A binder to this DUF1795 domain-containing protein from Planctomycetaceae has to cover hydrophobic and aromatic side chains interspersed with hydroxyls and amides, while living with the acidic residues around them. The starting design is a 73-residue minibinder with two helices, the first making most of the contacts. Every structure and outcome here is a computed prediction, and none has been checked by experiment.

Target sequence: MTGDLATFEGHGIKFVYPVSWPVSEEGNDETVTITVNSKGCSFFSVVVMDPPQDPEDVIEQIVETYREIYPEMDEYPLFTPSAAPGMHAARELDFVCLDLVTTVSLHAFRTGERTLLTLVQGPDKELEEISPLLEAIAKSVQADDGMTQEPTLEDA

Starting binder: DDEDEELRFVLHMLQMFILKLILWRLQLRVKLERAEEEGEPDEAEEVVEDFEEKVKRPKKYFKELLEEVERRR

Backbone model:
């Protein structure tokens, strides 16, 4: 994290983000999206699902949504932390939009009574500089029902 | 500069559209599961039809926006 930091608290979650980055939310008590936008085109979103949904099904819905818009999109597996079957799912998406190579990183996981999805997206040129910050935001997500997700490329 | 600002604006609009579709799909699944648990198959069919009608105009707008931006490049 660089610069001054703020904390979002709501919907049974909290996370830390740069205070200068705008935050918005949309949805209802059962499904809500909170989005933090960088100064460029990159952003972080977390979706809170209560009642919970199966993480693999969530990932598949999101992949289908992106494929409808970017039919030449590539998808790749991402490493998930050690977890019981059905508790975590992850995927990386790559596509070209208006000549910009763009990457989406998706992690869906169960908490005690919810399912969370974290989504990081941005053009590769921006991500070269701010991917560590966006990953730190995603790693800072905590849920009040006793589960947290700390996705890494290393052993957990 | 001005060209980068226009591109960033369009990309933001496209990204917000995608996020809205994701939200709507996840909300749809909650409604479908509830309708099926209550034994209301006609209600489940209505929920799917309402979703498809709701996304139809935004999808058309999104495609036209992409075409216009590519034309201007």
């Amino acid at each position: 994290m660089t610069g001054d930091l703020a904390t979002f608290e709501g919907h049974g979650i909290k996370f830390v983000y740069p205070v200068s980055w705008p935050v918005s939310e949309e949805g209802n008590d059962e499904t809500v999206t909170i989005t933090v936008n960088s100064k460029g085109c990159s952003f972080f979103s977390v979706v809170v699902m209560d009642p919970p949904q199966d993480p693999e099904d969530v990932i598949e819905q999101i992949v289908e949504t992106y494929r409808e818009i970017y039919p030449e999109m590539d998808e790749y597996p991402l490493f998930t932390p050690s977890a019981a079957p059905g508790m975590h799912a992850a995927r990386e998406l790559d596509f070209v939009c208006l000549d910009l190579v763009t990457t989406v990183s998706l992690h869906a996981f169960r908490t005690g009574e919810r399912t969370l999805l974290t989504l990081v997206q941005g053009p590769d040129k921006e991500l070269e500089e701010i991917s560590p910050l966006l990953e730190a935001i995603a790693k800072s997500v905590q849920a009040d029902d006793g589960m947290t997700q700390e996705p890494t490329l290393e052993d957990a | 500069d001005d060209e980068d600002e226009e591109l960033r604006f369009v990309l933001h609009m496209l990204q917000m559209f995608i996020l809205k579709l994701i939200l709507w799909r996840l909300q749809l699944r909650v409604k479908l599961e509830r309708a099926e648990e209550e034994g209301e198959p006609d209600e489940a069919e209505e929920v799917v039809e309402d979703f498809e009608e709701k996304v139809k105009r935004p999808k058309k707008y999104f495609k036209e926006l992409l075409e216009e931006v590519e034309r201007r490049r």

Mutations are always in the binder, and the residues they touch are the target's.

The binder's I18 rests on the target's Y66, I69 and Y70, while R29 forms a salt bridge with D57. Is a variant with I to H at position 18 and R to Y at position 29 predicted to bind less well than the starting design? Yes, far less well. H18 hydrogen bonds to Y70 but leaves Y66 and I69, and Y29 offers D57 only a hydrogen bond. Both the lost hydrophobic cover and the lost charge pair may contribute.

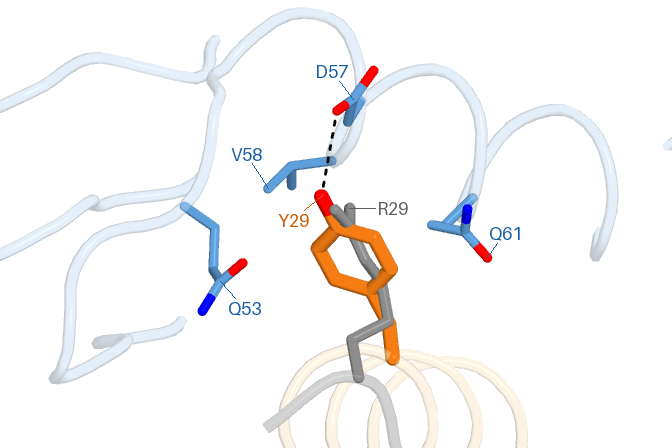
R to Y at position 29 near the target's Q53, D57 and Q61, with the old side chain gray, the new one orange and target residues blue. Here and below, any dashes link polar atoms that lie close in one sampled model; only those that persist from model to model count as bonds in the text.

L11 lies against the target's C41 and L98, R29 pairs with D57, and R73 grazes D99. Do L to D at position 11, R to A at position 29 and R to Y at position 73 bring about stronger predicted binding? No, it weakens. D11 puts a carboxylate against L100, A29 loses the salt bridge, and Y73 finds no lasting partner. Burying a charge beside leucine is probably costly.

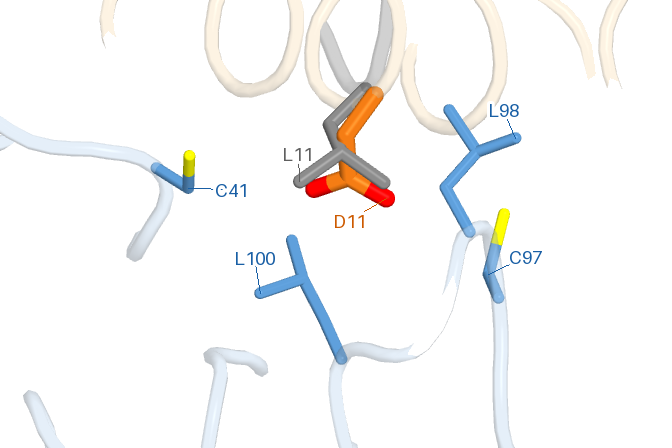
L to D at position 11, with the target's C41, C97, L98 and L100.

L14 skims the target's Y70 and C97, L19 covers T35 and F43, and F62 meets I69. Would L to T at position 14, L to W at position 19 and F to Y at position 62 be a step backward? Yes, predicted binding worsens. T14 touches C97, Y62 leaves I69, and W19 reaches S45, V47, L117 and L119. The large ring may crowd its neighbors, since Q15 loses F43.

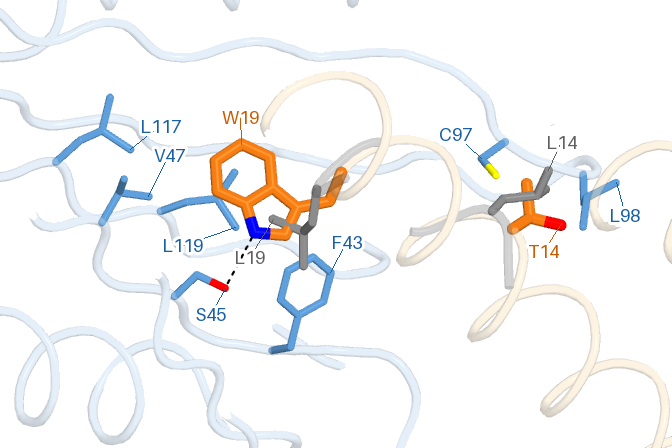
L to W at position 19 and L to T at position 14, with the target's F43, S45, V47 and C97.

Q15 sits on the target's F43, and L23 on E26, G27 and T31. Would Q to P at position 15 and L to M at position 23 strengthen the predicted grip? No, they weaken it greatly. Both new residues keep the old partners, so those contacts explain little. Proline lacks the backbone hydrogen a helix needs, and may distort this one.

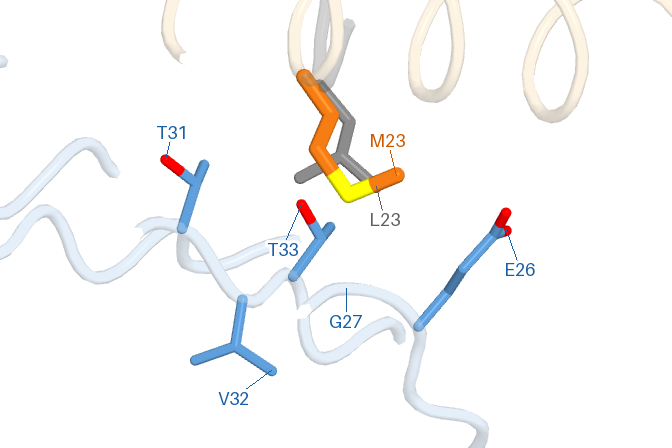
L to M at position 23, with the target's E26, G27 and T31.

Besides Q15 on the target's F43, the binder has L21 on T65 and F62 on I69. Is a variant with Q to Y at position 15, L to D at position 21 and F to M at position 62 a stronger or weaker binder? Much weaker, by prediction, with no reliable placement on the target. A bulky ring or an acid near the target's acidic helix could be responsible.

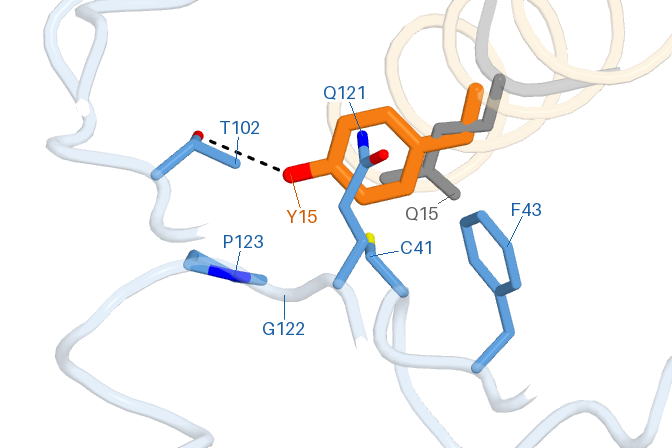
Q to Y at position 15, with the target's F43, Q121 and P123.

L14 only brushes the target's Y70 and C97, whereas L26 leans on M49 and V58. Are L to F at position 14 and L to A at position 26 harmful or helpful? Neither; the prediction is roughly neutral. F14 settles among Y66, I69, Y70 and F95, while A26 keeps only a backbone hydrogen bond to Q53. Gains and losses may cancel, and the starting design stays the best so far.

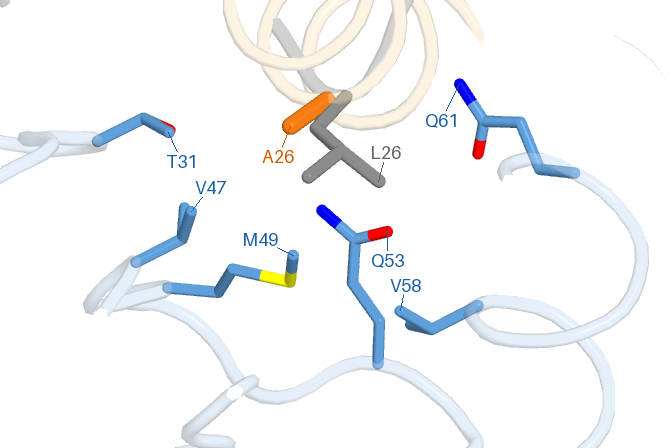
L to A at position 26, with the target's M49, Q53 and V58.

L11 touches the target's C41 and L98, R25 pairs with E64 and E68, and R34 with E30. Is a variant with L to E at position 11, R to W at position 25 and R to P at position 34 predicted to bind less well? Yes, far less well, and no dependable complex emerges. An acid facing hydrophobic residues, the removal of two cations and a helical proline are all plausible causes.

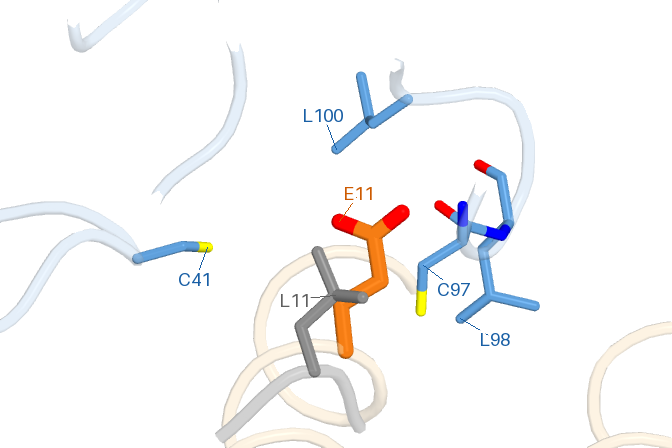
L to E at position 11, with the target's C41, L98 and L100.

Q15 contacts the target's F43, and L26 contacts M49 and V58. Do Q to N at position 15 and L to M at position 26 bring about stronger predicted binding? No, it weakens sharply. N15 keeps F43 and M26 keeps M49, but V58 is lost, and the binder's I18 slips off I69 and Y70. Small changes in shape may unsettle packing along the helix.

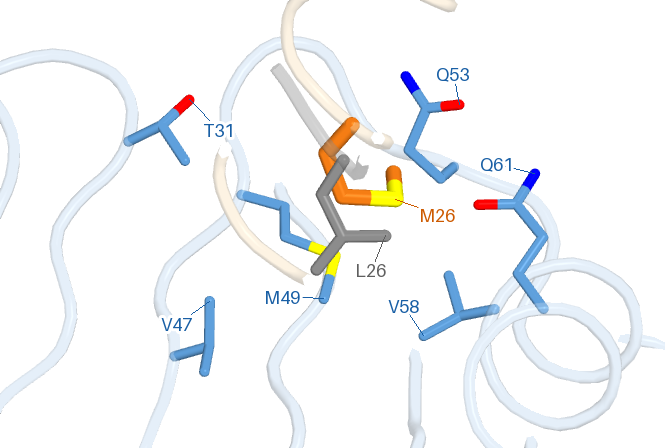
L to M at position 26, with the target's M49, Q53 and V58.

L19 lies over the target's T35 and F43, and L26 over M49 and V58. Would L to H at position 19 and L to T at position 26 be a step backward? Yes, a large one in the prediction. The binder shifts, with H19 hydrogen bonding to T33, and T26 to T31 and Q53. These bonds apparently cannot repay the lost hydrophobic contacts.

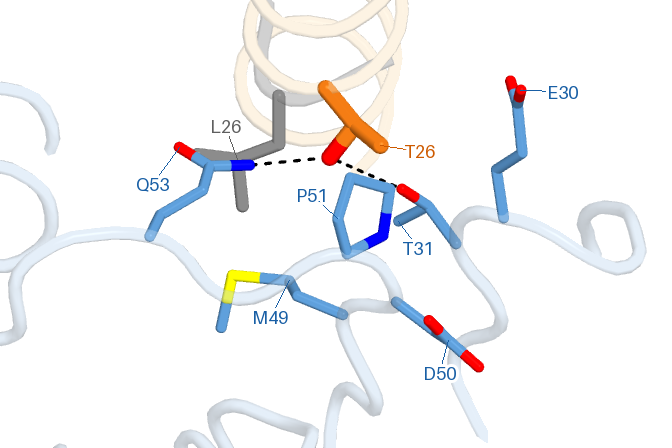
L to T at position 26 near the target's T31, P51 and Q53, with the old binder overlaid on the new pose.

Q27 rests on the target's T31, and R34 pairs with E30. Would Q to V at position 27 and R to G at position 34 strengthen the predicted grip? No, it weakens so much that the binder's placement is uncertain. Valine and especially glycine favor helices less than the residues they replace, which may matter here.

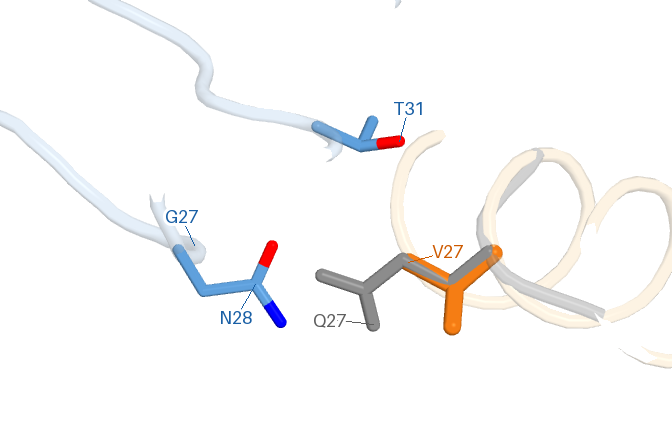
Q to V at position 27, with the target's G27, N28 and T31.

I18 covers the target's Y66, I69 and Y70, R25 pairs with E64 and E68, and R34 with E30. Is a variant with I to M at position 18, R to M at position 25 and R to A at position 34 stronger or weaker? Neither; its predicted binding is about on par with the best design so far. M18 retains Y66 and I69, M25 moves onto Q61 and I62, and A34 has no stable partner. These salt bridges seem dispensable, at least with new packing in their place.

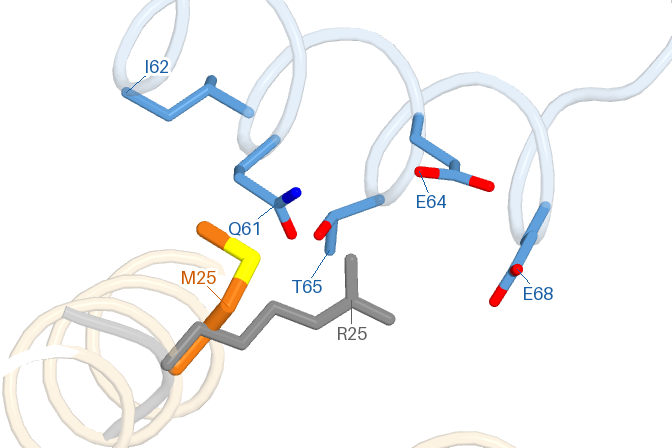
R to M at position 25, with the target's Q61, I62, E64 and E68.

L7 lies on the target's L98 and L100, L14 grazes Y70 and C97, and F62 touches I69. Are L to Y at position 7, L to K at position 14 and F to R at position 62 harmful or helpful? Very harmful, as modelled. Y7 adds a hydrogen bond to the backbone of L98, but R62 abandons I69, and K14 sits among Y70, C97 and L98, where its charge is probably poorly accommodated.

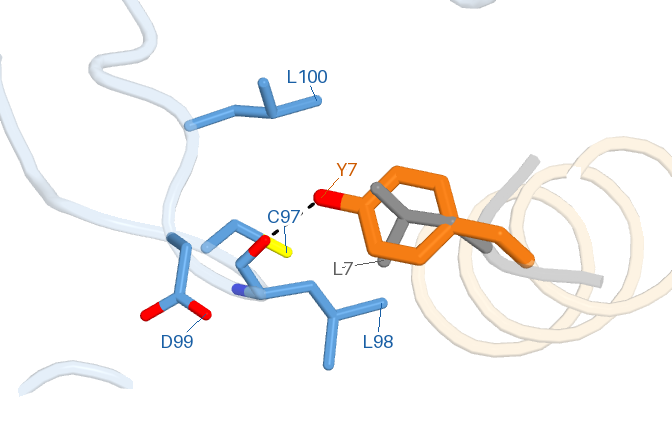
L to Y at position 7, with the target's L98 and L100.

K20 and R29 form salt bridges with the target's E26 and D57, respectively. Is a variant with K to A at position 20 and R to K at position 29 predicted to bind less well? No, it binds better in the model and becomes the best design so far, so later variants carry both mutations. A20 gives up E26, while K29 keeps the D57 bridge and trades Q61 for Q53. Alanine may steady the helix, or lysine may fit better; their effects cannot be separated.

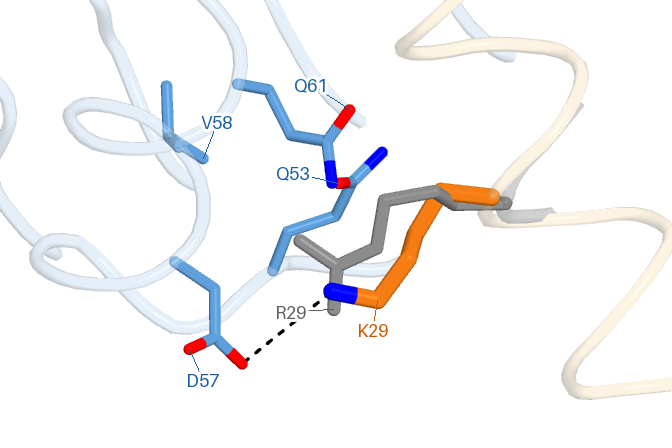
R to K at position 29, with the target's Q53, D57 and Q61.

In this design Q15 hydrogen bonds to the target's N37 and touches F43, while I18 covers Y66 and I69. Do Q to G at position 15 and I to H at position 18 bring about stronger predicted binding? No, it falls steeply. G15 loses N37 and scarcely reaches F43, while H18 leaves I69 and hydrogen bonds to Y70 and Q121. Glycine likely leaves a gap, and histidine again looks a poor substitute for a hydrophobic side chain.

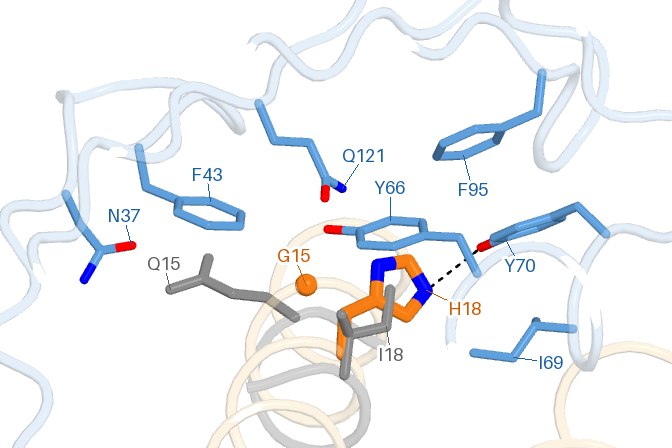
I to H at position 18 and Q to G at position 15, with the target's N37, F43, Y66 and Y70.

L7 meets the target's L98 and L100, and L19 meets T35 and F43. Would L to F at position 7 and L to F at position 19 be a step backward? Yes, predicted binding is far worse, with no trustworthy arrangement of the two chains. The rings may be too bulky for these sites.

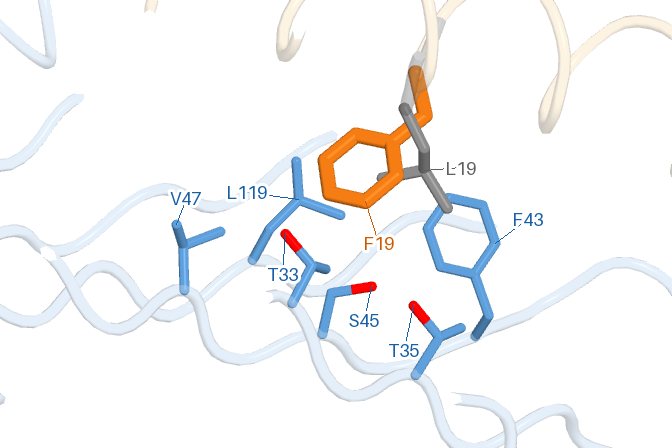
L to F at position 19, with the target's T35, F43 and S45.

L7 and E70 both touch the target's L98, and L23 spans E26, G27 and T31. Would L to F at position 7, L to M at position 23 and E to L at position 70 strengthen the predicted grip? No, they weaken it. F7 keeps leucine's partners, but M23 loses T31 and L70 loses L98. Those small losses may add up.

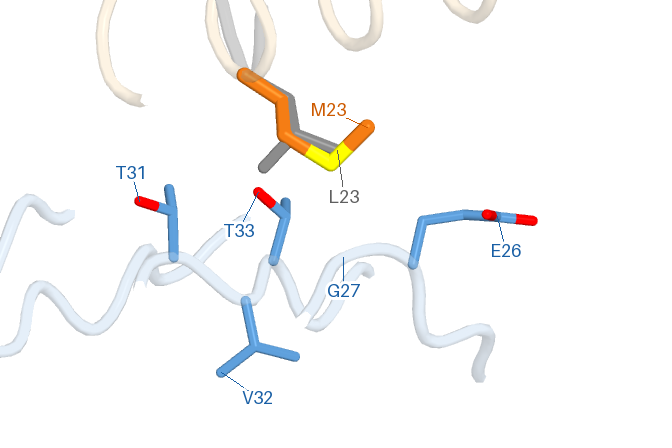
L to M at position 23, with the target's E26, G27 and T31.

L7 covers the target's L98 and L100, while R25 bridges E64 and E68. Is a variant with L to F at position 7 and R to K at position 25 stronger or weaker? Weaker, the prediction says. F7 loses L100, and K25 keeps E68 and a hydrogen bond to T65 but lets go of E64. Either loss could matter.

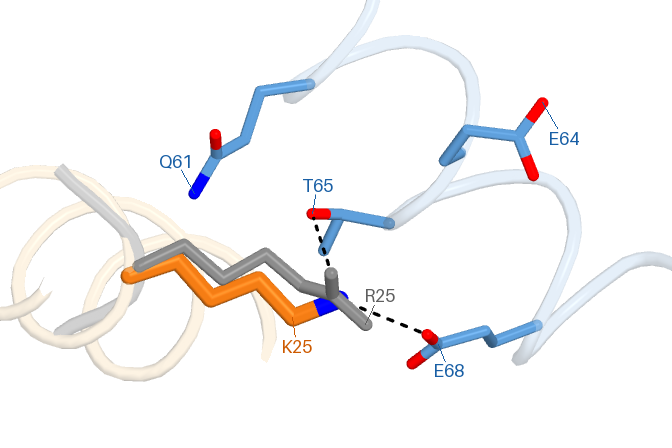
R to K at position 25, with the target's Q61, E64, T65 and E68.

R8 lies against the target's C41, and R25 pairs with E64 and E68. Are R to E at position 8 and R to K at position 25 harmful or helpful? Neither; predicted binding is roughly unchanged. E8 still touches C41, and K25 makes the same contacts as in the previous variant. This suggests that F7 caused that decline, unless E8 is compensating here.

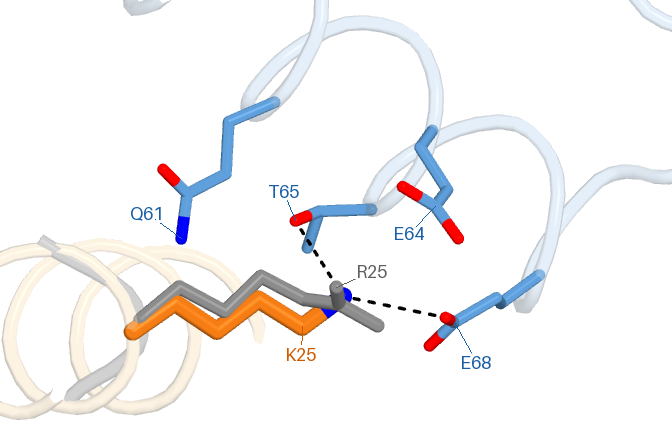
R to K at position 25, with the target's Q61, E64, T65 and E68.

L14 hardly reaches the target's Y70 and C97, L19 rests on T35 and F43, and L21 on T65. Is a variant with L to S at position 14, L to Q at position 19 and L to I at position 21 predicted to bind less well? No, it binds better in the model, and all three mutations are kept. S14 hydrogen bonds to Y70, Q19 hydrogen bonds to T35 while retaining F43, and I21 stays on T65. The binder's L11 also gains C97, L100 and P123. Pairing the target's hydroxyls while preserving packing probably helps, though no single mutation can be credited.

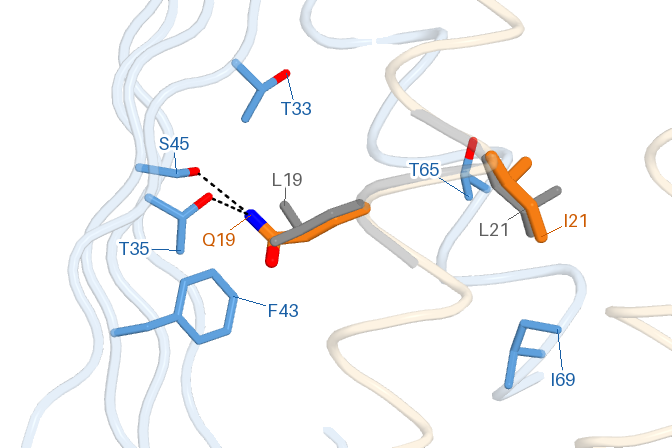
L to Q at position 19 and L to I at position 21, with the target's T35, F43 and T65.

This variant is the best design overall. It carries S14, Q19, A20, I21 and K29, and is predicted to bind far better than the start, with a confidently modelled interface.

Final binder: DDEDEELRFVLHMSQMFIQAIILWRLQLKVKLERAEEEGEPDEAEEVVEDFEEKVKRPKKYFKELLEEVERRR

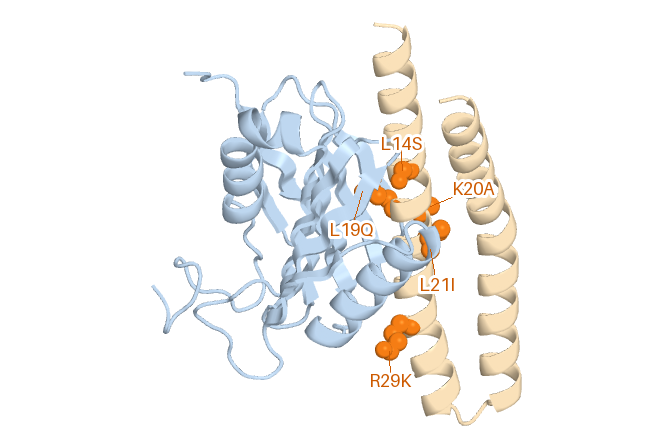
The whole final complex, with the target pale blue, the binder pale orange and side chains that differ from the start as orange spheres.

What does this target want from a binder? The predictions favor an intact first helix with aliphatic side chains along its contact face: L7 and L11 around the target's L100, I18 against its two tyrosines, I22 on I62 and T65, L23 on T31, and L26 on M49 and V58. From the second helix, F62 covers the target's I69, and L66 and V69 cover its L98. Between the hydrophobic contacts, the predictions favor neutral polar side chains, with S14, Q15 and Q19 hydrogen bonding to the target's Y70, N37 and T35. A cation at position 29 suits the target's D57, whereas the salt bridges from positions 20, 25 and 34 appear optional.

Since mutations always come in groups, the warnings are inferences. The predictions disfavor acids at position 11, lysine at 14, histidine at 18, aromatic rings at 7 and 19, every tested replacement of Q15, L23 or F62, and proline or glycine within the first helix.